User: The target is amicyanin from Nocardiaceae.

Target sequence: MKALGLLAALSITLAATACSTSTTPAAPAEPAAENQVTVADRMFTPQSLTITAGETVTWVFADRAMAHNVVADDKSFRSELMQSGQFTHTFDTAGTYTYHCTPHPDMTATIIVEP

Starting minibinder: MSDKEAKMLLEEAVDLVDKAQEELLDLGRVNRRDLRRARRILRRLRKEAGEEHQKLVEYFLKSANKIKRIVDAQ

Here is the predicted structure of the unmutated complex.
């Protein structure tokens, strides 16, 4: 009488190894607007901005109470008085450009233009 | 009027108008004595200050007059 049947049931546990990811994403930050200056609260923010020659700076006027303008100390650029809206200027020449607000003489800032 | 005196008075008037604008937005009212002083300074500057100041003087006088109309209507 035939006896055959060693069925080795191979129970292989599939170890799905999820290694810990070394990725720590930085907290999502809203993208900083490149080459942008906010004009509000008697301040230019940032007060110093570095760009490359040929780039354009955008001033965003966002003051609900006060009007401001952007006036280069060397007179190379000047905006109108504004509470809201935008003013742009393209800097083609490397250098350091200081500027101010006419009604608020202590409200000052700088654009640094690298070659 | 000297340019130095005009600049000094204009800075004072601008500060008073700015403060009045903030008070109006934040409190719904203004210091009326300060508003009267700002308007008096700006009218004097319109009459006596050099031409280089007149755009700024007219802007802030218009702003001060608008604030006055708003608060008088309350």
């Amino acid at each position: 009488m035939k006896a055959l049947g060693l069925l080795a049931a191979l129970s292989i546990t599939l170890a799905a190894t999820a290694c810990s990811t070394s990725t720590t994403p930085a907290a999502p930050a809203e993208p900083a607007a490149e080459n942008q200056v906010t004009v509000a609260d008697r301040m230019f923010t940032p007060q110093s901005l570095t760009i490359t020659a040929g780039e354009t700076v955008t001033w965003v006027f966002a003051d609900r109470a006060m009007a401001h303008n952007v006036v280069a100390d060397d007179k190379s650029f000047r905006s109108e008085l504004m509470q809201s809206g935008q003013f742009t200027h393209t800097f083609d020449t490397a250098g350091t450009y200081t500027y101010h607000c006419t009604p608020h003489p202590d409200m000052t800032a700088t654009i640094i233009v690298e070659p | 009027m000297s340019d130095k005196e005009a600049k000094m008075l204009l800075e004072e008037a601008v500060d008073l108008v700015d403060k009045a604008q903030e008070e109006l937005l934040d409190l719904g009212r203004v210091n009326r004595r300060d508003l009267r002083r700002a308007r008096r300074i700006l009218r004097r500057l319109r009459k006596e200050a050099g031409e280089e100041h007149q755009k700024l003087v007219e802007y802030f006088l218009k702003s001060a007059n608008k604030i006055k109309r708003i608060v008088d209507a309350q």

All structures and binding outcomes discussed here come from computation, not measurement.

Does D15P weaken binding?

Model: Yes, it is predicted to, severely. Asp15, in the binder's first helix, forms a salt bridge with the target's Arg42, and with proline there the binder has no reliable pose. Proline removes the charge and lacks a backbone NH, so it probably disturbs the helix too.

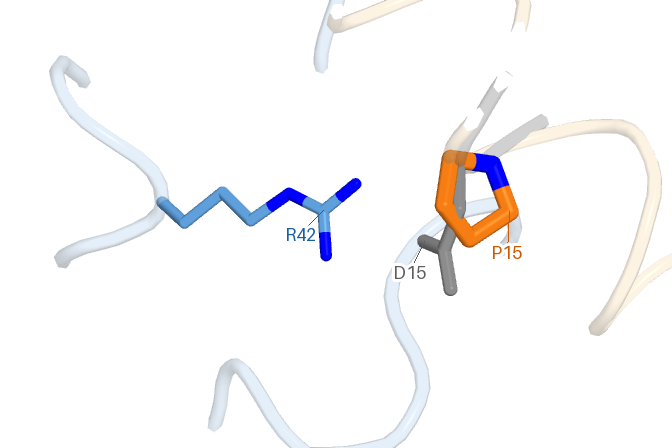
D15P overlaid on the parent's pose near Arg42, with the old side chain gray, the new one orange and target residues blue. These views use one predicted model apiece and draw its polar contacts as dashes; the text follows the consensus of the predictions, so the two can differ.

User: Would the Q21I variant be a stronger or a weaker candidate for binding the target?

Model: Weaker, the prediction suggests. Gln21 in helix 1 rests against the target's Ala65, and so does isoleucine, so the contacts don't explain the drop.

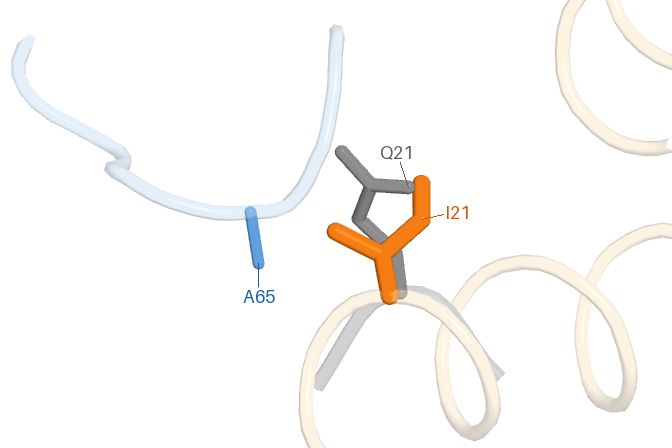
Q21I beside the target's Ala65.

User: After D18M, does the binder bind more or less avidly?

Model: Much less avidly in the model, with no dependable placement. Asp18 in helix 1 engages the target in several ways: a salt bridge with Arg42, a hydrogen bond to His104 and packing against Met66. Methionine could plausibly pack, but it cannot replace the carboxylate's polar interactions.

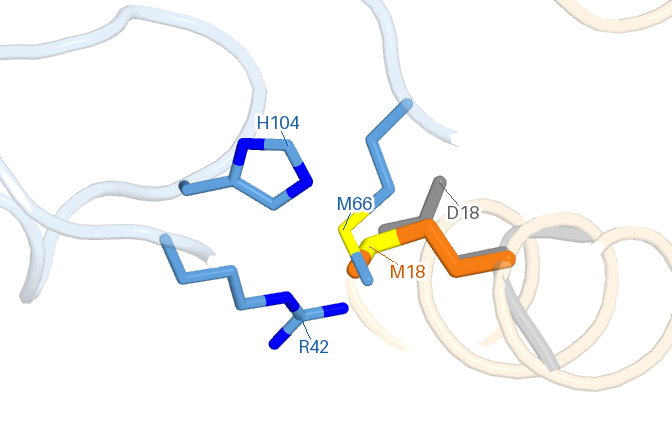
D18M overlaid on the parent's pose, with the target's Arg42, Met66 and His104.

User: Does L56W weaken binding?

Model: Yes, the predicted loss is large. Leu56 in helix 3 nestles against the target's Leu81, Thr102 and Pro103. The tryptophan design finds no convincing pose, probably because its rings are too bulky for that space.

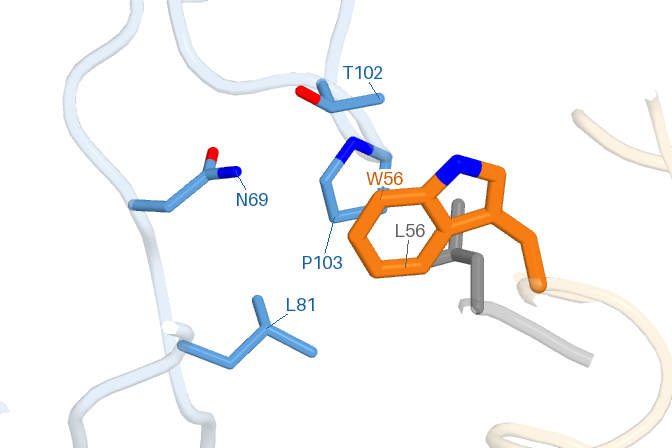
L56W among the target's Asn69, Leu81, Thr102 and Pro103.

User: Is K55E a stronger or a weaker candidate?

Model: Stronger, by prediction. Lys55 in helix 3 has no lasting contact with the target, whereas glutamate forms a salt bridge with the target's Arg78. Reversing the charge appears to give that arginine a partner. This design becomes the parent.

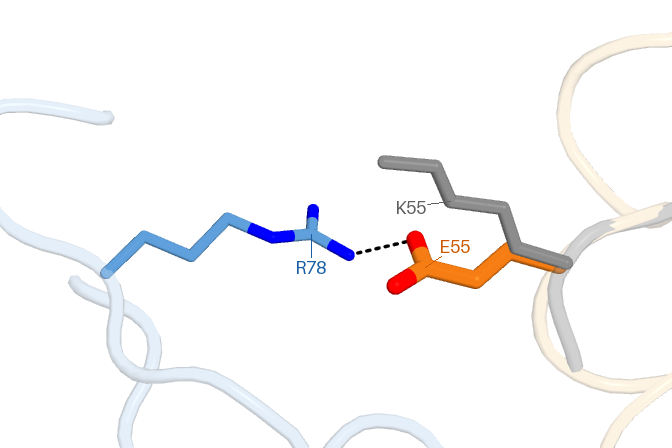
K55E with the target's Arg78.

User: With L25A, is binding more or less avid?

Model: Less avid, according to the model. Leu25 in helix 1 lies against the target's Arg64 and Ala65, while alanine only grazes Arg64. The short side chain seems to leave that surface uncovered.

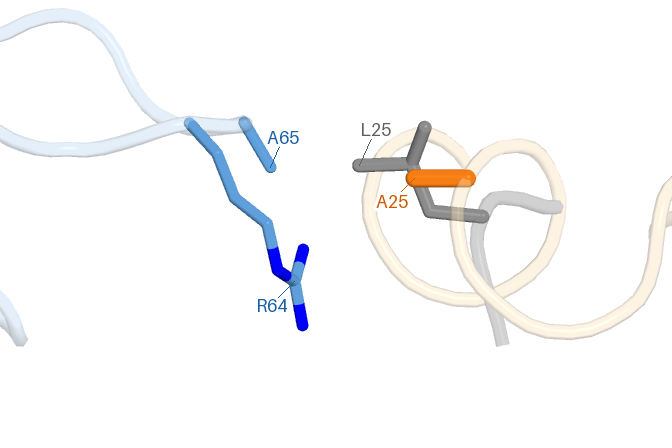
L25A near the target's Arg64 and Ala65.

User: Does V14D weaken binding?

Model: Yes, a steep fall is predicted, and the pose becomes uncertain. Val14 in helix 1 sits on the target's Pro103. Aspartate would press a charge against that nonpolar ring, likely giving up water with little in return.

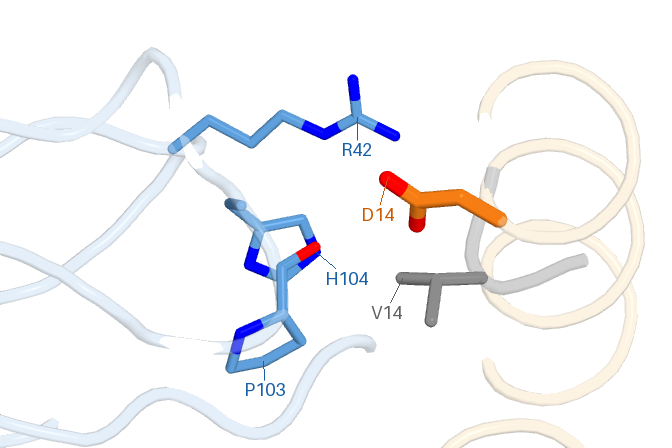
V14D with the target's Arg42, Pro103 and His104.

User: Would Y59W make a stronger or a weaker candidate?

Model: Neither; it is computed to be about equivalent. Tyr59 in helix 3 covers the target's Ala67 and Leu81, and tryptophan does the same, so either aromatic seems to fit. The binder's Glu55 also ends up near the target's like-charged Glu80. The parent keeps tyrosine.

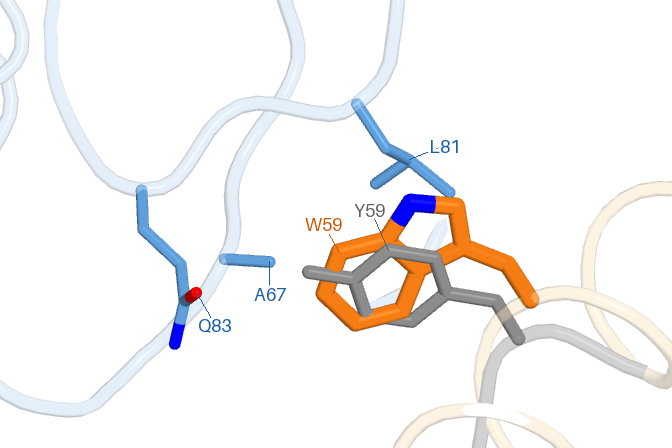
Y59W with the target's Ala67, Leu81 and Gln83.

User: After D15S, does the binder hold on more or less avidly?

Model: Less avidly, the model suggests. Serine makes no stable contact where Asp15 pairs with the target's Arg42, and the binder's Asp18 loses its own bridge to that arginine. The two aspartates may hold Arg42 cooperatively. Since serine also falls short, proline's problem probably goes beyond the backbone.

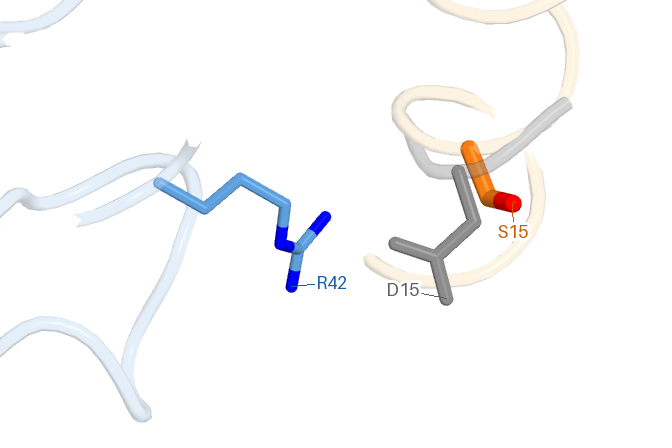
D15S near the target's Arg42.

User: Does E22D weaken binding?

Model: Yes, and by a wide predicted margin. Glu22 in helix 1 only brushes the target's Ala65 and Met66, as does aspartate, so the contacts leave this unexplained. Aspartate is generally a poorer helix former, which might contribute.

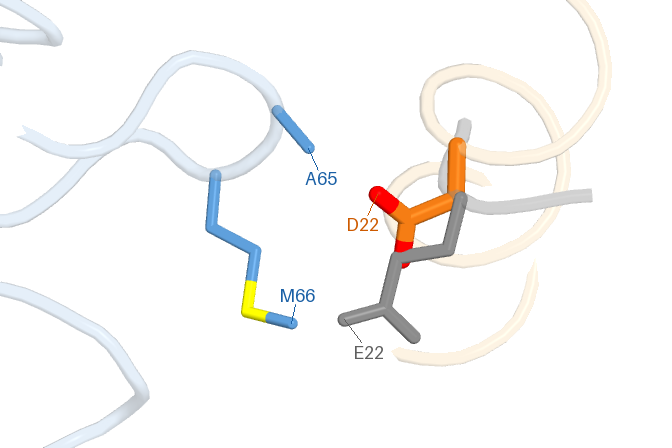
E22D beside the target's Ala65 and Met66.

User: Is the Q21T variant a stronger or a weaker candidate?

Model: It is expected to be weaker. Threonine keeps glutamine's contact with the target's Ala65. Elsewhere, the binder's Glu11 slips off the target's Pro105, and its Glu55 comes close to the target's Glu80. Threonine and isoleucine both branch next to the backbone, which may suit this helical position less well than glutamine does.

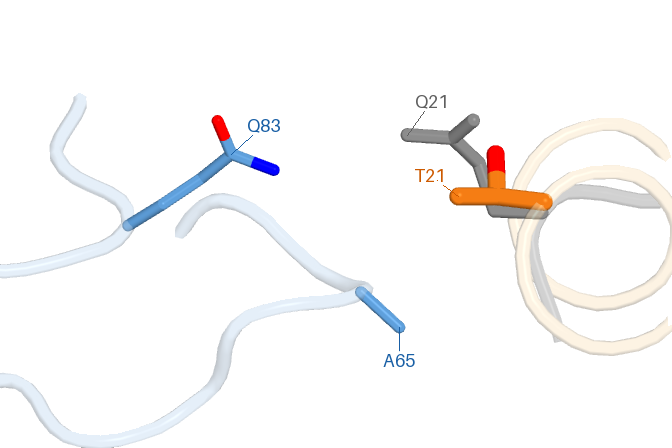
Q21T with the target's Ala65 and Gln83.

User: Following E55R, is binding more or less avid?

Model: Less avid, as modelled. Glu55's salt bridge to the target's Arg78 disappears, and arginine, like the original lysine, finds no regular partner. That supports the idea that negative charge is what helps here.

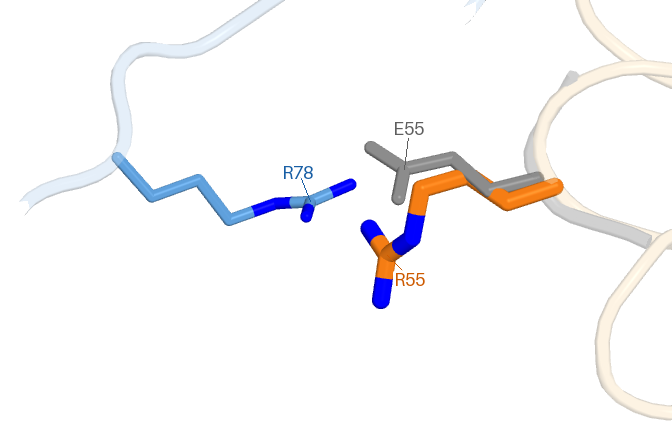
E55R near the target's Arg78.

User: Does E11R weaken binding?

Model: No, it is predicted to strengthen it. Glu11 in helix 1 leans on the target's Pro105, while arginine forms a salt bridge with the neighbouring Asp106. A long, positive side chain seems a better match for this acidic spot. The new parent carries K55E/E11R.

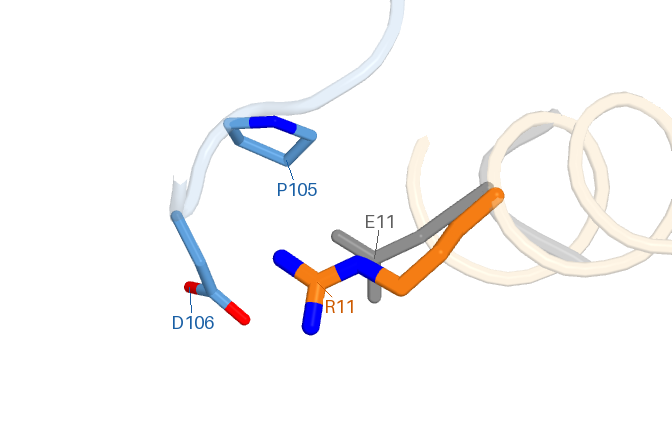
E11R with the target's Pro105 and Asp106.

User: Would L56V be a stronger or a weaker candidate?

Model: Stronger, the prediction indicates. Valine keeps leucine's contacts with the target's Thr102 and Pro103 but gives up Leu81. The contacts alone don't explain the gain, though the tryptophan result also suggests tight space, where a smaller side chain may let the helix settle. The parent now carries K55E/E11R/L56V.

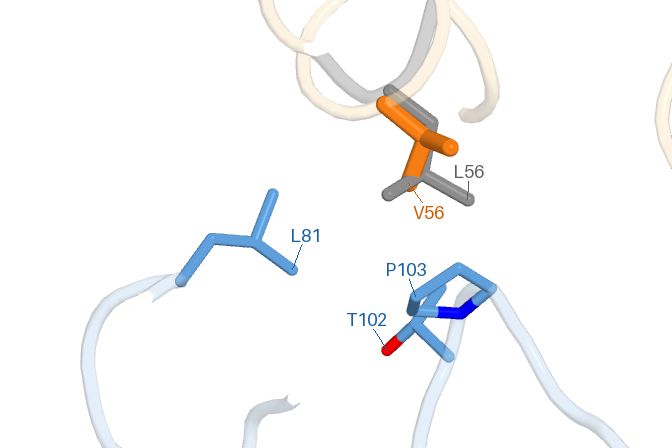
L56V with the target's Leu81, Thr102 and Pro103.

User: After D18L, does the binder bind more or less avidly?

Model: Far less avidly by prediction, and no trustworthy pose emerges. Like methionine, leucine cannot supply Asp18's salt bridge to the target's Arg42 or its hydrogen bond to His104. Nonpolar bulk appears to be no substitute, even next to the target's Met66.

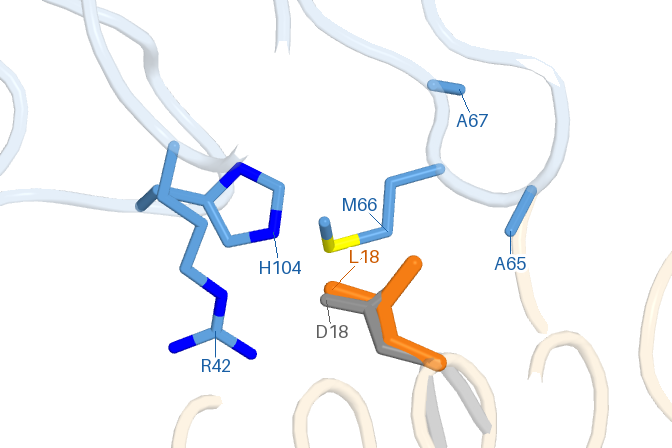
D18L overlaid on the parent's pose, with the target's Arg42, Ala65, Met66, Ala67 and His104.

User: Does Y59K weaken binding?

Model: Yes, sharply in the model. Lysine still reaches the target's Leu81 but loses tyrosine's contact with Ala67. Given that tryptophan is tolerated, this patch probably needs a broad ring more than a thin, charged chain.

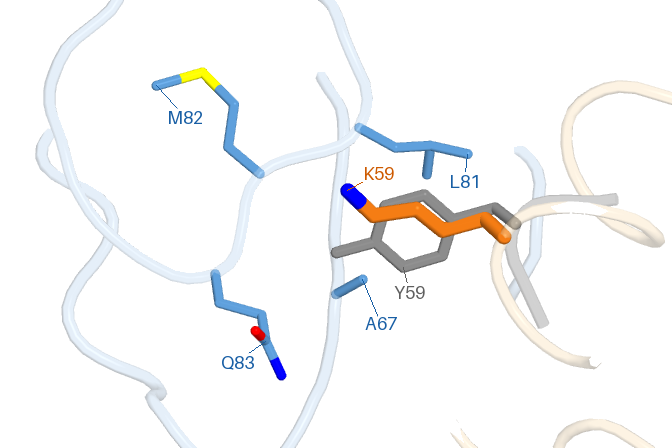
Y59K with the target's Ala67, Leu81, Met82 and Gln83.

User: Is V14A a stronger or a weaker candidate?

Model: Much weaker, it is predicted. Alanine hardly reaches the target's Pro103, which valine presses against. The binder's Val56 picks up a contact with the target's Leu81, but that evidently doesn't compensate. Alongside the aspartate result, this suggests position 14 needs both nonpolar character and enough size.

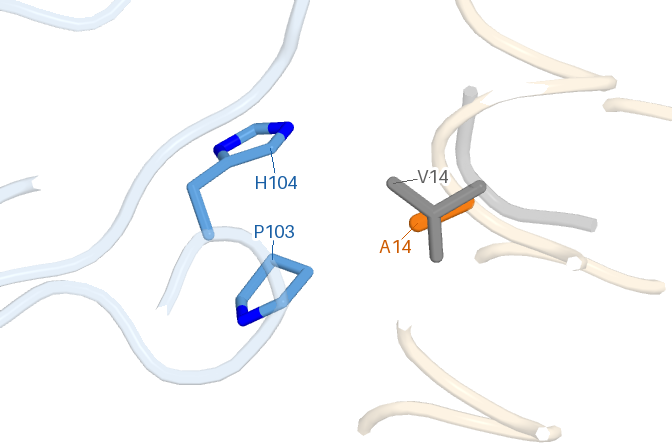
V14A near the target's Pro103 and His104.

User: Which design is best overall?

Model: The one carrying E11R/K55E/L56V. It is predicted to bind far better than the starting design, with a confidently modelled interface.

Final sequence: MSDKEAKMLLREAVDLVDKAQEELLDLGRVNRRDLRRARRILRRLRKEAGEEHQEVVEYFLKSANKIKRIVDAQ

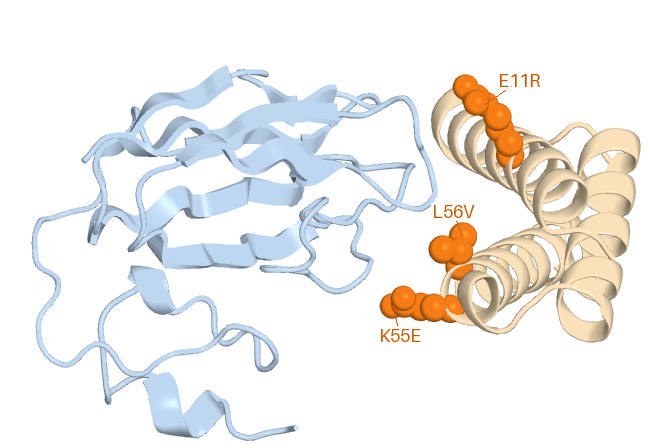
The final complex, with the target pale blue, the binder pale orange and the side chains that differ from the start as orange spheres.

User: What does this target want from a binder?

Model: The predictions favor two helices that meet the target's loops with nonpolar packing and matched charges. On the binder, Asp15 and Asp18 pair with the target's Arg42, and Asp18 also hydrogen-bonds to His104. An acid at binder position 55 suits the target's Arg78, despite Glu80 nearby, and arginine at 11 suits the target's Asp106 while resting on Pro105.

The target's Pro103 gathers the binder's Val14, Val56 and Phe60, though Phe60 is untested by any edit. Valine is favored at both 14 and 56. An aromatic at 59 covers the target's Ala67 and Leu81, while the binder's Gln21 and Leu25 cover the target's Ala65, with Leu25 also reaching Arg64.

In the binder, the predictions argue against removing the acids at 15 and 18, shrinking 14 or 25 to alanine, placing charge at 14 or 59, making 55 positive, or crowding 56 with a large ring. They also favor keeping Gln21 over isoleucine or threonine, and Glu22 over aspartate, although the contacts there give no clear reason.